Client: The target is bacterial S-adenosylmethionine decarboxylase proenzyme: MNSLGRHILAEFYECDPAMLNDPAATERAMNEAAEVSGATIVQSVFHMFSPYGVSGVVVVAESHLAVHTWPEYGFAAVDYFTCGEVDVGAAIRWLEERFGAGRVTSREIERGALGVFGQGPGSGERAGVLAGPGNGEETR

The starting nanobody is: QVQLQESGGGLVQAGGSLRLSCVASGRTSVIRLMVWFRQAPGKERKFVAAISGDLTLYAESVKGRFTISRDNAKNTVHLQMNSLKPEDTAVYYCHSQDFESRKNYWGKGTQVTVSS

Computed backbone of the complex, before any changes:
Amino acid sequence: MNSLGRHILAEFYECDPAMLNDPAATERAMNEAAEVSGATIVQSVFHMFSPYGVSGVVVVAESHLAVHTWPEYGFAAVDYFTCGEVDVGAAIRWLEERFGAGRVTSREIERGALGVFGQGPGSGERAGVLAGPGNGEETR
Amino acid sequence: QVQLQESGGGLVQAGGSLRLSCVASGRTSVIRLMVWFRQAPGKERKFVAAISGDLTLYAESVKGRFTISRDNAKNTVHLQMNSLKPEDTAVYYCHSQDFESRKNYWGKGTQVTVSS
Repeated sequence: MNSLGRHILAEFYECDPAMLNDPAATERAMNEAAEVSGATIVQSVFHMFSPYGVSGVVVVAESHLAVHTWPEYGFAAVDYFTCGEVDVGAAIRWLEERFGAGRVTSREIERGALGVFGQGPGSGERAGVLAGPGNGEETR
Repeated sequence: QVQLQESGGGLVQAGGSLRLSCVASGRTSVIRLMVWFRQAPGKERKFVAAISGDLTLYAESVKGRFTISRDNAKNTVHLQMNSLKPEDTAVYYCHSQDFESRKNYWGKGTQVTVSS
């Protein structure tokens, strides 16, 4: 990884609308996904919208997972931002089953590409030199 | 509070079988999901299998060879490992989270060593 973290954006299509409009079930599914990935769960907060839809976040020690559901389209958008060693693929496969998704796509975005992480010739290393005292680590 | 204890690890030849058990004690009524992870020396911990109610999930590397099951009466989860390969060598951990308090519980792990 040549960045501070990675952000996986997952799209779940053809889901069970009743599941996506159930805040307790959605919260449970998202917490289970975090657990399956090996993340350390801190807390979660979920909100149901009227007349339909759930939005929520699971705070983990390795960063977070978030979801917003559109039961009227059978669609859920999930993101998993992590700086740690978690199995995001396992989380996505768990949610595919729990949401009853017919099709899932995902993409990964690097976060915190501070220009020094391998953007230049011969530098794939941590951006310690550019992340000086203002960022806390390089006290030179 | 919940305590998890794994057993059933050991040394086995490639192609052999082992059955791991994870016994939960304490306030076990709050446990819904049970997960097996494994960790080889110097490697990150990896998902192996999970069970919650009627849903099971397996890592691709073990699908078809490992079977997770649960005995609710005994608060025990089993991992039946068949056709073992040297790459299955690792410490195997069971894990669960208290649904209400969100506390994480880990077993101490059990070593599985598969020799060629």

Consultant: All structures and binding outcomes here are computer predictions, not measurements.

Client: What does Leu33Lys/Arg102Val do to the nanobody?

Consultant: It ranks far worse. Originally, binder Leu33 rests against target Glu32, Glu35, Val36 and Trp94, while binder Arg102 forms a salt bridge with target Glu27. The variant cannot be placed reliably, so burying lysine's charge is only a possible cause.

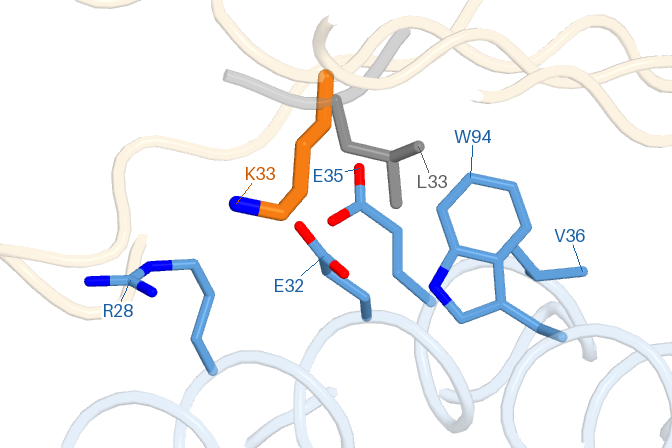
Leu33Lys overlaid on the earlier pose near target Glu35, Val36 and Trp94, with the old side chain gray, the new orange and the target blue. Only one of the repeated predictions is pictured each time, with dashes for its possible hydrogen bonds; the text goes by what most predictions agree on, which may be fewer bonds.

Client: And Arg32Asp/Ser52Ala?

Consultant: Predicted affinity increases, making this the baseline. Binder position 32 trades a like-charge neighbor, target Arg28, for another, target Glu32. Binder Ala52 gives up serine's hydrogen bonds to target Glu32 and Arg98 but still touches Trp94. Elsewhere, binder Arg102 gains a hydrogen bond to target Asn31. Neither edit can be credited alone.

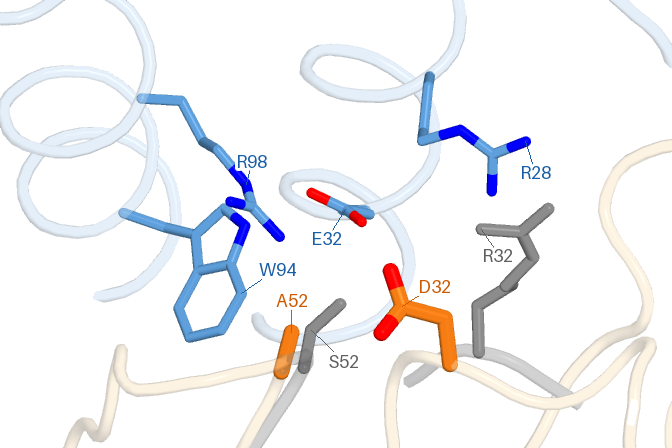
Arg32Asp/Ser52Ala beside target Arg28, Glu32, Trp94 and Arg98.

Client: How about Gln97Tyr/Phe99Val in CDR3?

Consultant: That is expected to hurt. Binder Tyr97 keeps the backbone hydrogen bond to target Glu35 and adds packing, but Val99 loses phenylalanine's hold on target Glu27, Arg28 and Asn31, probably for lack of reach. The salt bridge from binder Arg102 also disappears.

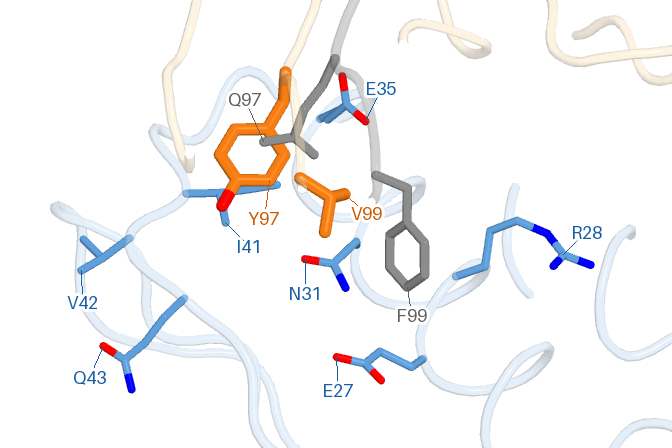
Gln97Tyr/Phe99Val with target Glu27, Arg28, Asn31, Glu35 and Ile41.

Client: What about Leu33Ala/Leu55Asp?

Consultant: It ranks far worse, with no dependable pose. Both binder leucines normally touch target Trp94, so shrinking one and charging the other plausibly strips nonpolar cover from that ring.

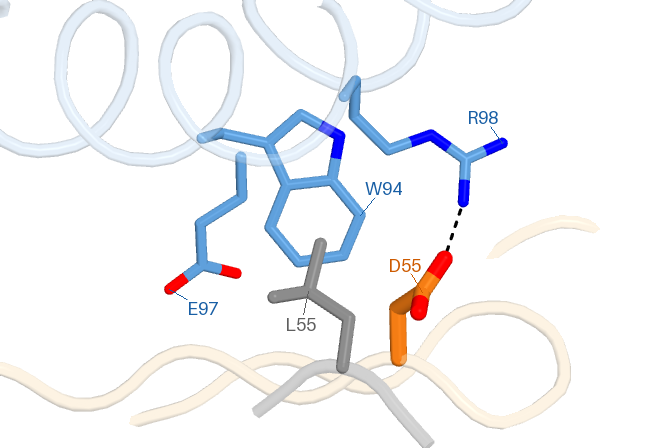
Leu55Asp near target Trp94, Glu97 and Arg98.

Client: And Leu55Gly/Phe99Ala?

Consultant: Predicted affinity decreases sharply. Binder Leu55, in CDR2, lies against target Trp94, Glu97 and Arg98, whereas glycine only grazes Trp94. Binder Ala99 keeps none of phenylalanine's contacts. Two patches lose packing together, so their shares are unclear.

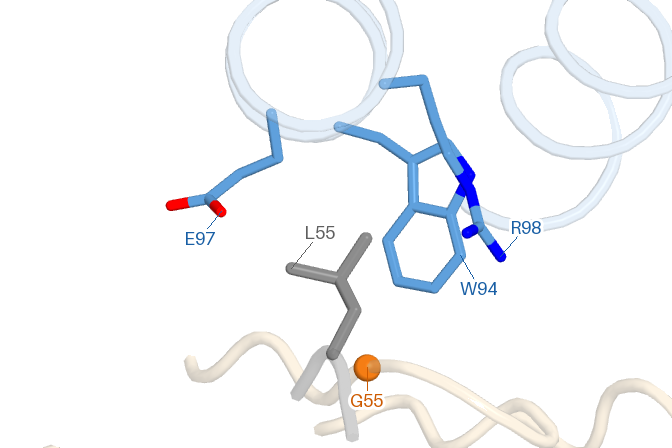
Leu55Gly near target Trp94, Glu97 and Arg98.

Client: What does Leu55Ser do alone?

Consultant: It ranks worse. Serine still touches target Trp94 and hydrogen-bonds to Arg98, but loses leucine's packing along target Glu97 and Arg98. The polar bond apparently cannot replace that broader nonpolar surface.

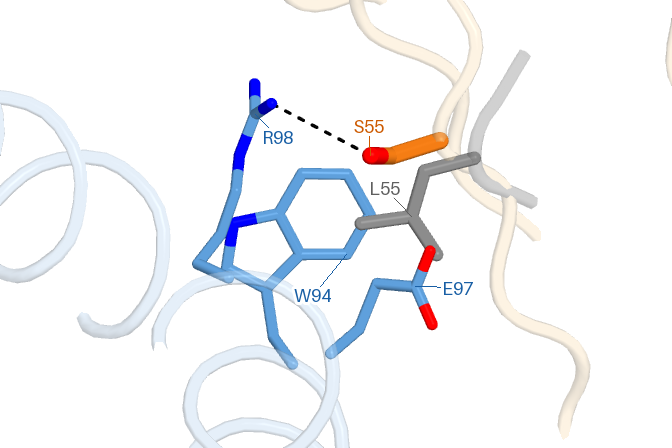
Leu55Ser beside target Trp94, Glu97 and Arg98.

Client: And Arg102Lys?

Consultant: This is expected to help, and it joins the baseline. Arginine's salt bridge to target Glu27 and hydrogen bonds to Asn31 and Ser44 give way to lysine lying along target Ile41, Val42 and Gln43. The charge is unchanged, so the slimmer side chain may simply fit that stretch better.

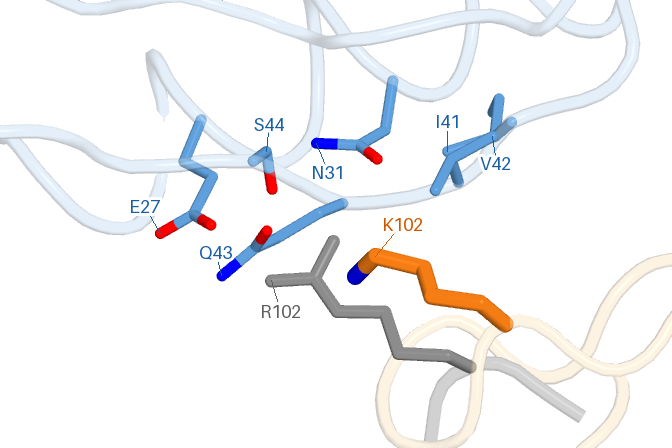
Arg102Lys among target Glu27, Asn31 and Ile41 through Ser44.

Client: How does Gln97Leu/Phe99Thr fare?

Consultant: It ranks far worse. Binder Leu97 touches target Asn31, Glu35 and Ile41 but loses the backbone hydrogen bond to Glu35. Of phenylalanine's partners, binder Thr99 retains only target Arg28. Binder Lys102 gains a salt bridge to target Glu27 while leaving Ile41 and Gln43, evidently without making up the loss.

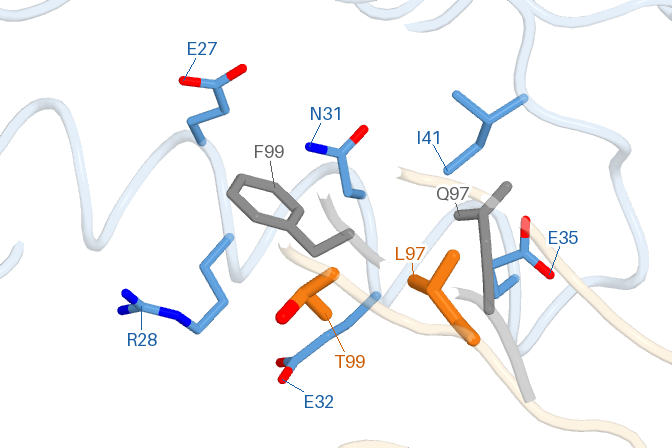
Gln97Leu/Phe99Thr with target Glu27, Arg28, Asn31, Glu35 and Ile41.

Client: What about Ile31Leu in CDR1?

Consultant: Predicted affinity decreases. Neither side chain makes lasting contact with the target, so the contacts do not explain this result.

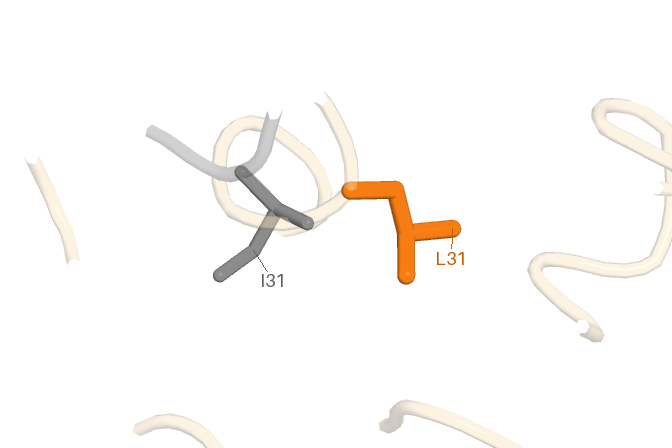
Ile31Leu, with no target residue close enough to draw.

Client: And His95Asn/Gln97Met?

Consultant: That is expected to hurt badly. Binder His95 touches and hydrogen-bonds to target Glu35, and asparagine does neither. The pose shifts, with binder Met97 meeting target His68 instead of Glu35 and Ile41. The original pair may help hold CDR3 in register.

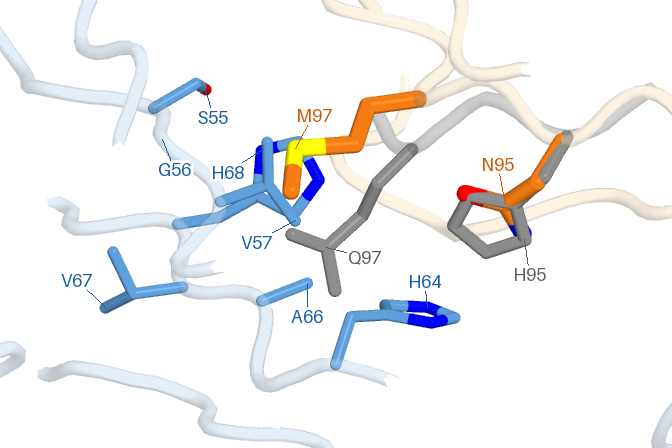
His95Asn/Gln97Met near target His64, Val67 and His68, with the old binder overlaid on the new pose.

Client: What does Leu33Phe do?

Consultant: It ranks far worse. Phenylalanine touches the same target residues as leucine, but its neighbors adjust around target Glu35: binder His95 loses packing there, and binder Gln97 swaps its backbone hydrogen bond for side-chain contacts. The ring may be too bulky for a site that suits leucine.

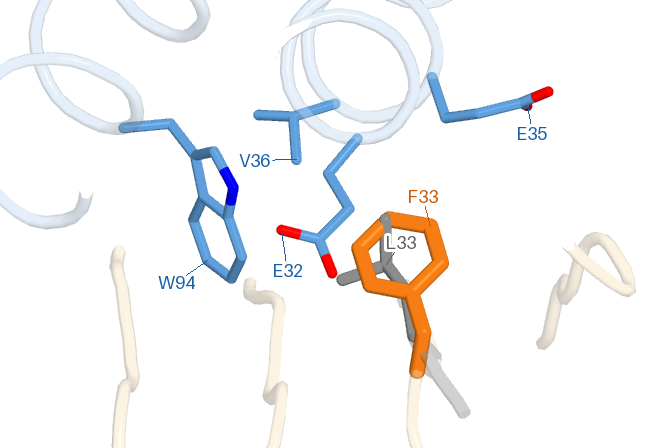
Leu33Phe among target Glu32, Glu35, Val36 and Trp94.

Client: And Phe99His/Lys102Met?

Consultant: Predicted affinity decreases steeply. Binder His99 keeps only target Arg28, while binder Met102 leaves the target's Ile41 to Gln43 stretch for Asn31. A smaller, more polar ring may replace phenylalanine poorly, though losing lysine could matter too.

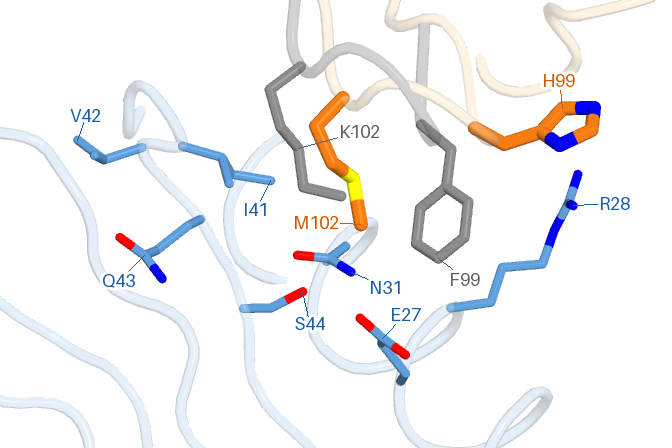
Phe99His/Lys102Met with target Glu27, Arg28, Asn31 and Ile41 through Ser44.

Client: How about Leu55Met/Leu57Tyr?

Consultant: It ranks far worse and yields no trustworthy pose. In the baseline, binder Leu57 sits against target Ala90, Arg93 and Trp94, sharing that tryptophan with binder Leu55. Longer or bulkier replacements may fit this helix face poorly.

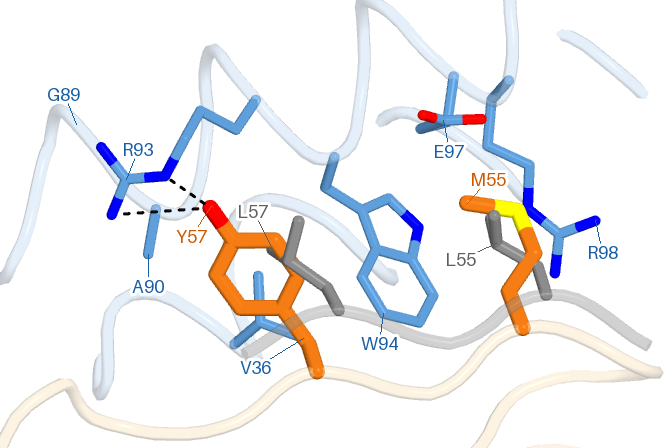
Leu55Met/Leu57Tyr near target Ala90, Arg93, Trp94, Glu97 and Arg98.

Client: And Ile51Met?

Consultant: That is expected to hurt greatly. Either side chain only brushes target Trp94, and packing on target Glu35 passes from binder His95 to Gln97. These small changes hardly explain the drop; isoleucine perhaps supports the shape of CDR2.

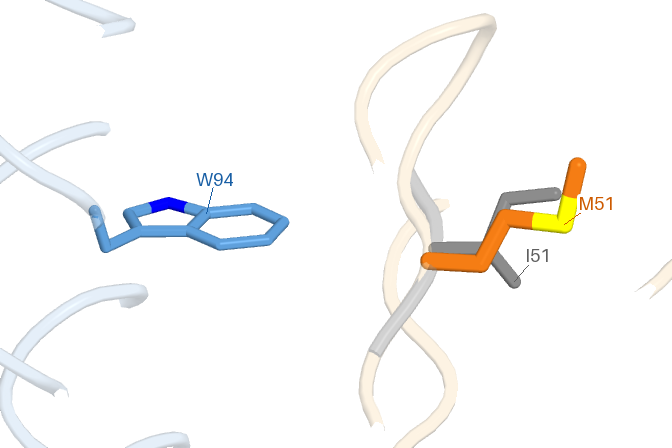
Ile51Met near target Trp94.

Client: What about Ile31Leu/Asn104Pro?

Consultant: It ranks better and becomes the baseline. Binder Asn104 only skims target Thr40 and Ile41, and neither new residue holds a target contact. Binder Gln97 exchanges its backbone hydrogen bond to target Glu35 for packing. Since Ile31Leu alone ranks worse, proline appears responsible, at least alongside Leu31. It may stiffen CDR3, but the contacts give no clear reason.

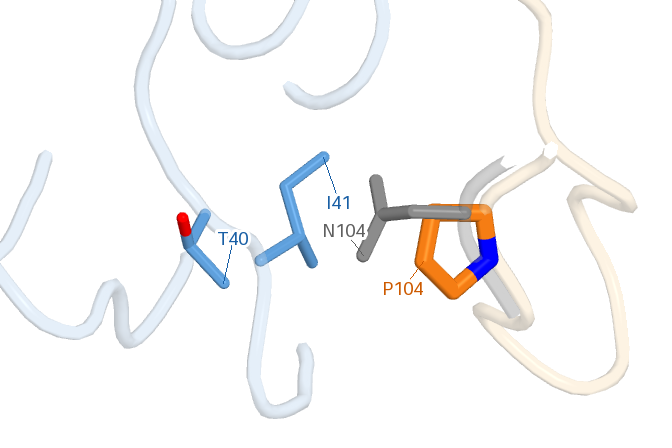
Asn104Pro near target Thr40 and Ile41.

Client: And Gln97Tyr by itself?

Consultant: Predicted affinity is essentially unchanged, so the baseline keeps glutamine. Both side chains lie against target Glu35 and Ile41. This tolerance suggests that Phe99Val drives the loss in Gln97Tyr/Phe99Val, although the baselines differ.

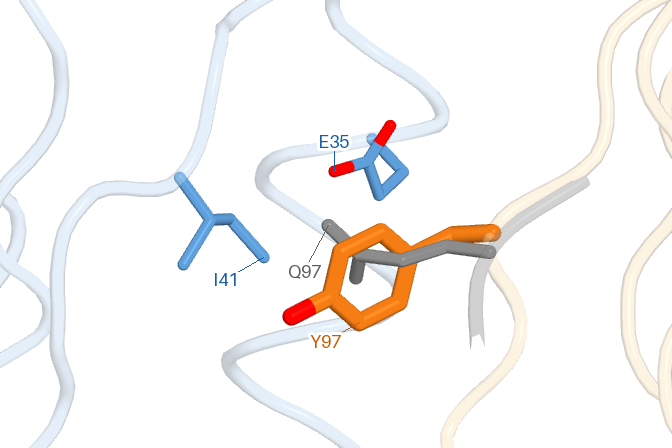
Gln97Tyr beside target Glu35 and Ile41.

Client: How does Thr28Ile/Leu55Ser fare?

Consultant: It ranks worse. Binder position 28 has no stable target partner either way. Binder Ser55 touches target Trp94 and Glu97 and hydrogen-bonds to the latter, but loses target Arg98. As with Leu55Ser alone, a hydrogen bond seems a poor trade for leucine's packing.

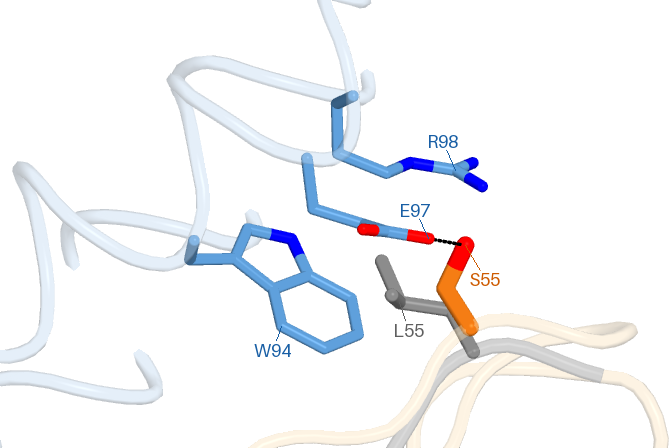
Leu55Ser with target Trp94, Glu97 and Arg98.

Client: Which design ranks best overall?

Consultant: The one carrying Ile31Leu/Arg32Asp/Ser52Ala/Arg102Lys/Asn104Pro, which ranks far better than the start and has a confidently predicted interface: QVQLQESGGGLVQAGGSLRLSCVASGRTSVLDLMVWFRQAPGKERKFVAAIAGDLTLYAESVKGRFTISRDNAKNTVHLQMNSLKPEDTAVYYCHSQDFESKKPYWGKGTQVTVSS

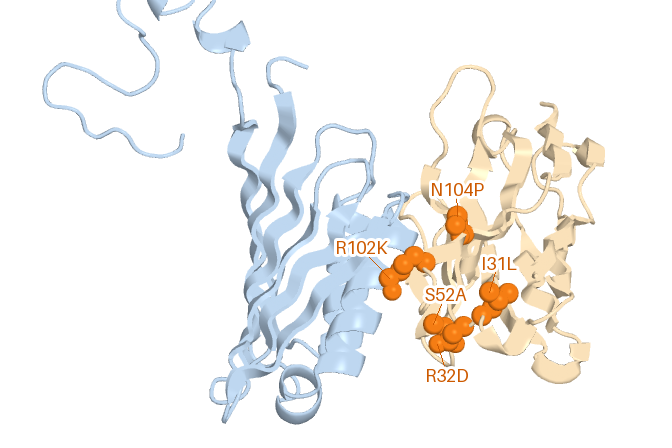
The final complex, with the target pale blue, the binder pale orange and the side chains changed from the start as orange spheres.

Client: What does this target want from a binder?

Consultant: The predictions favor closely fitted nonpolar side chains around target Trp94: binder Leu33, Leu55 and Leu57, with small Ala50 and Ala52 alongside. The binder's framework extends that surface, with Phe37 on target Gly38 and Phe47 on target Val36 and Ala90.

In CDR3, they favor His95 hydrogen-bonding to target Glu35, Phe99 spanning target Glu27, Arg28 and Asn31, and Lys102 against target Ile41. Binder position 97 accepts glutamine or tyrosine. Binder Pro104 is favored alongside Leu31, and Asp32 and Ala52 are supported only as a pair.

They disfavor phenylalanine at binder position 33, serine at 55 and methionine at 51. Every variant replacing binder Leu33, Leu55, Leu57, His95 or Phe99 ranks worse, though most carry a second edit. Avoid trading their packing for an extra polar bond, and do not assume that a residue with little target contact is free to change.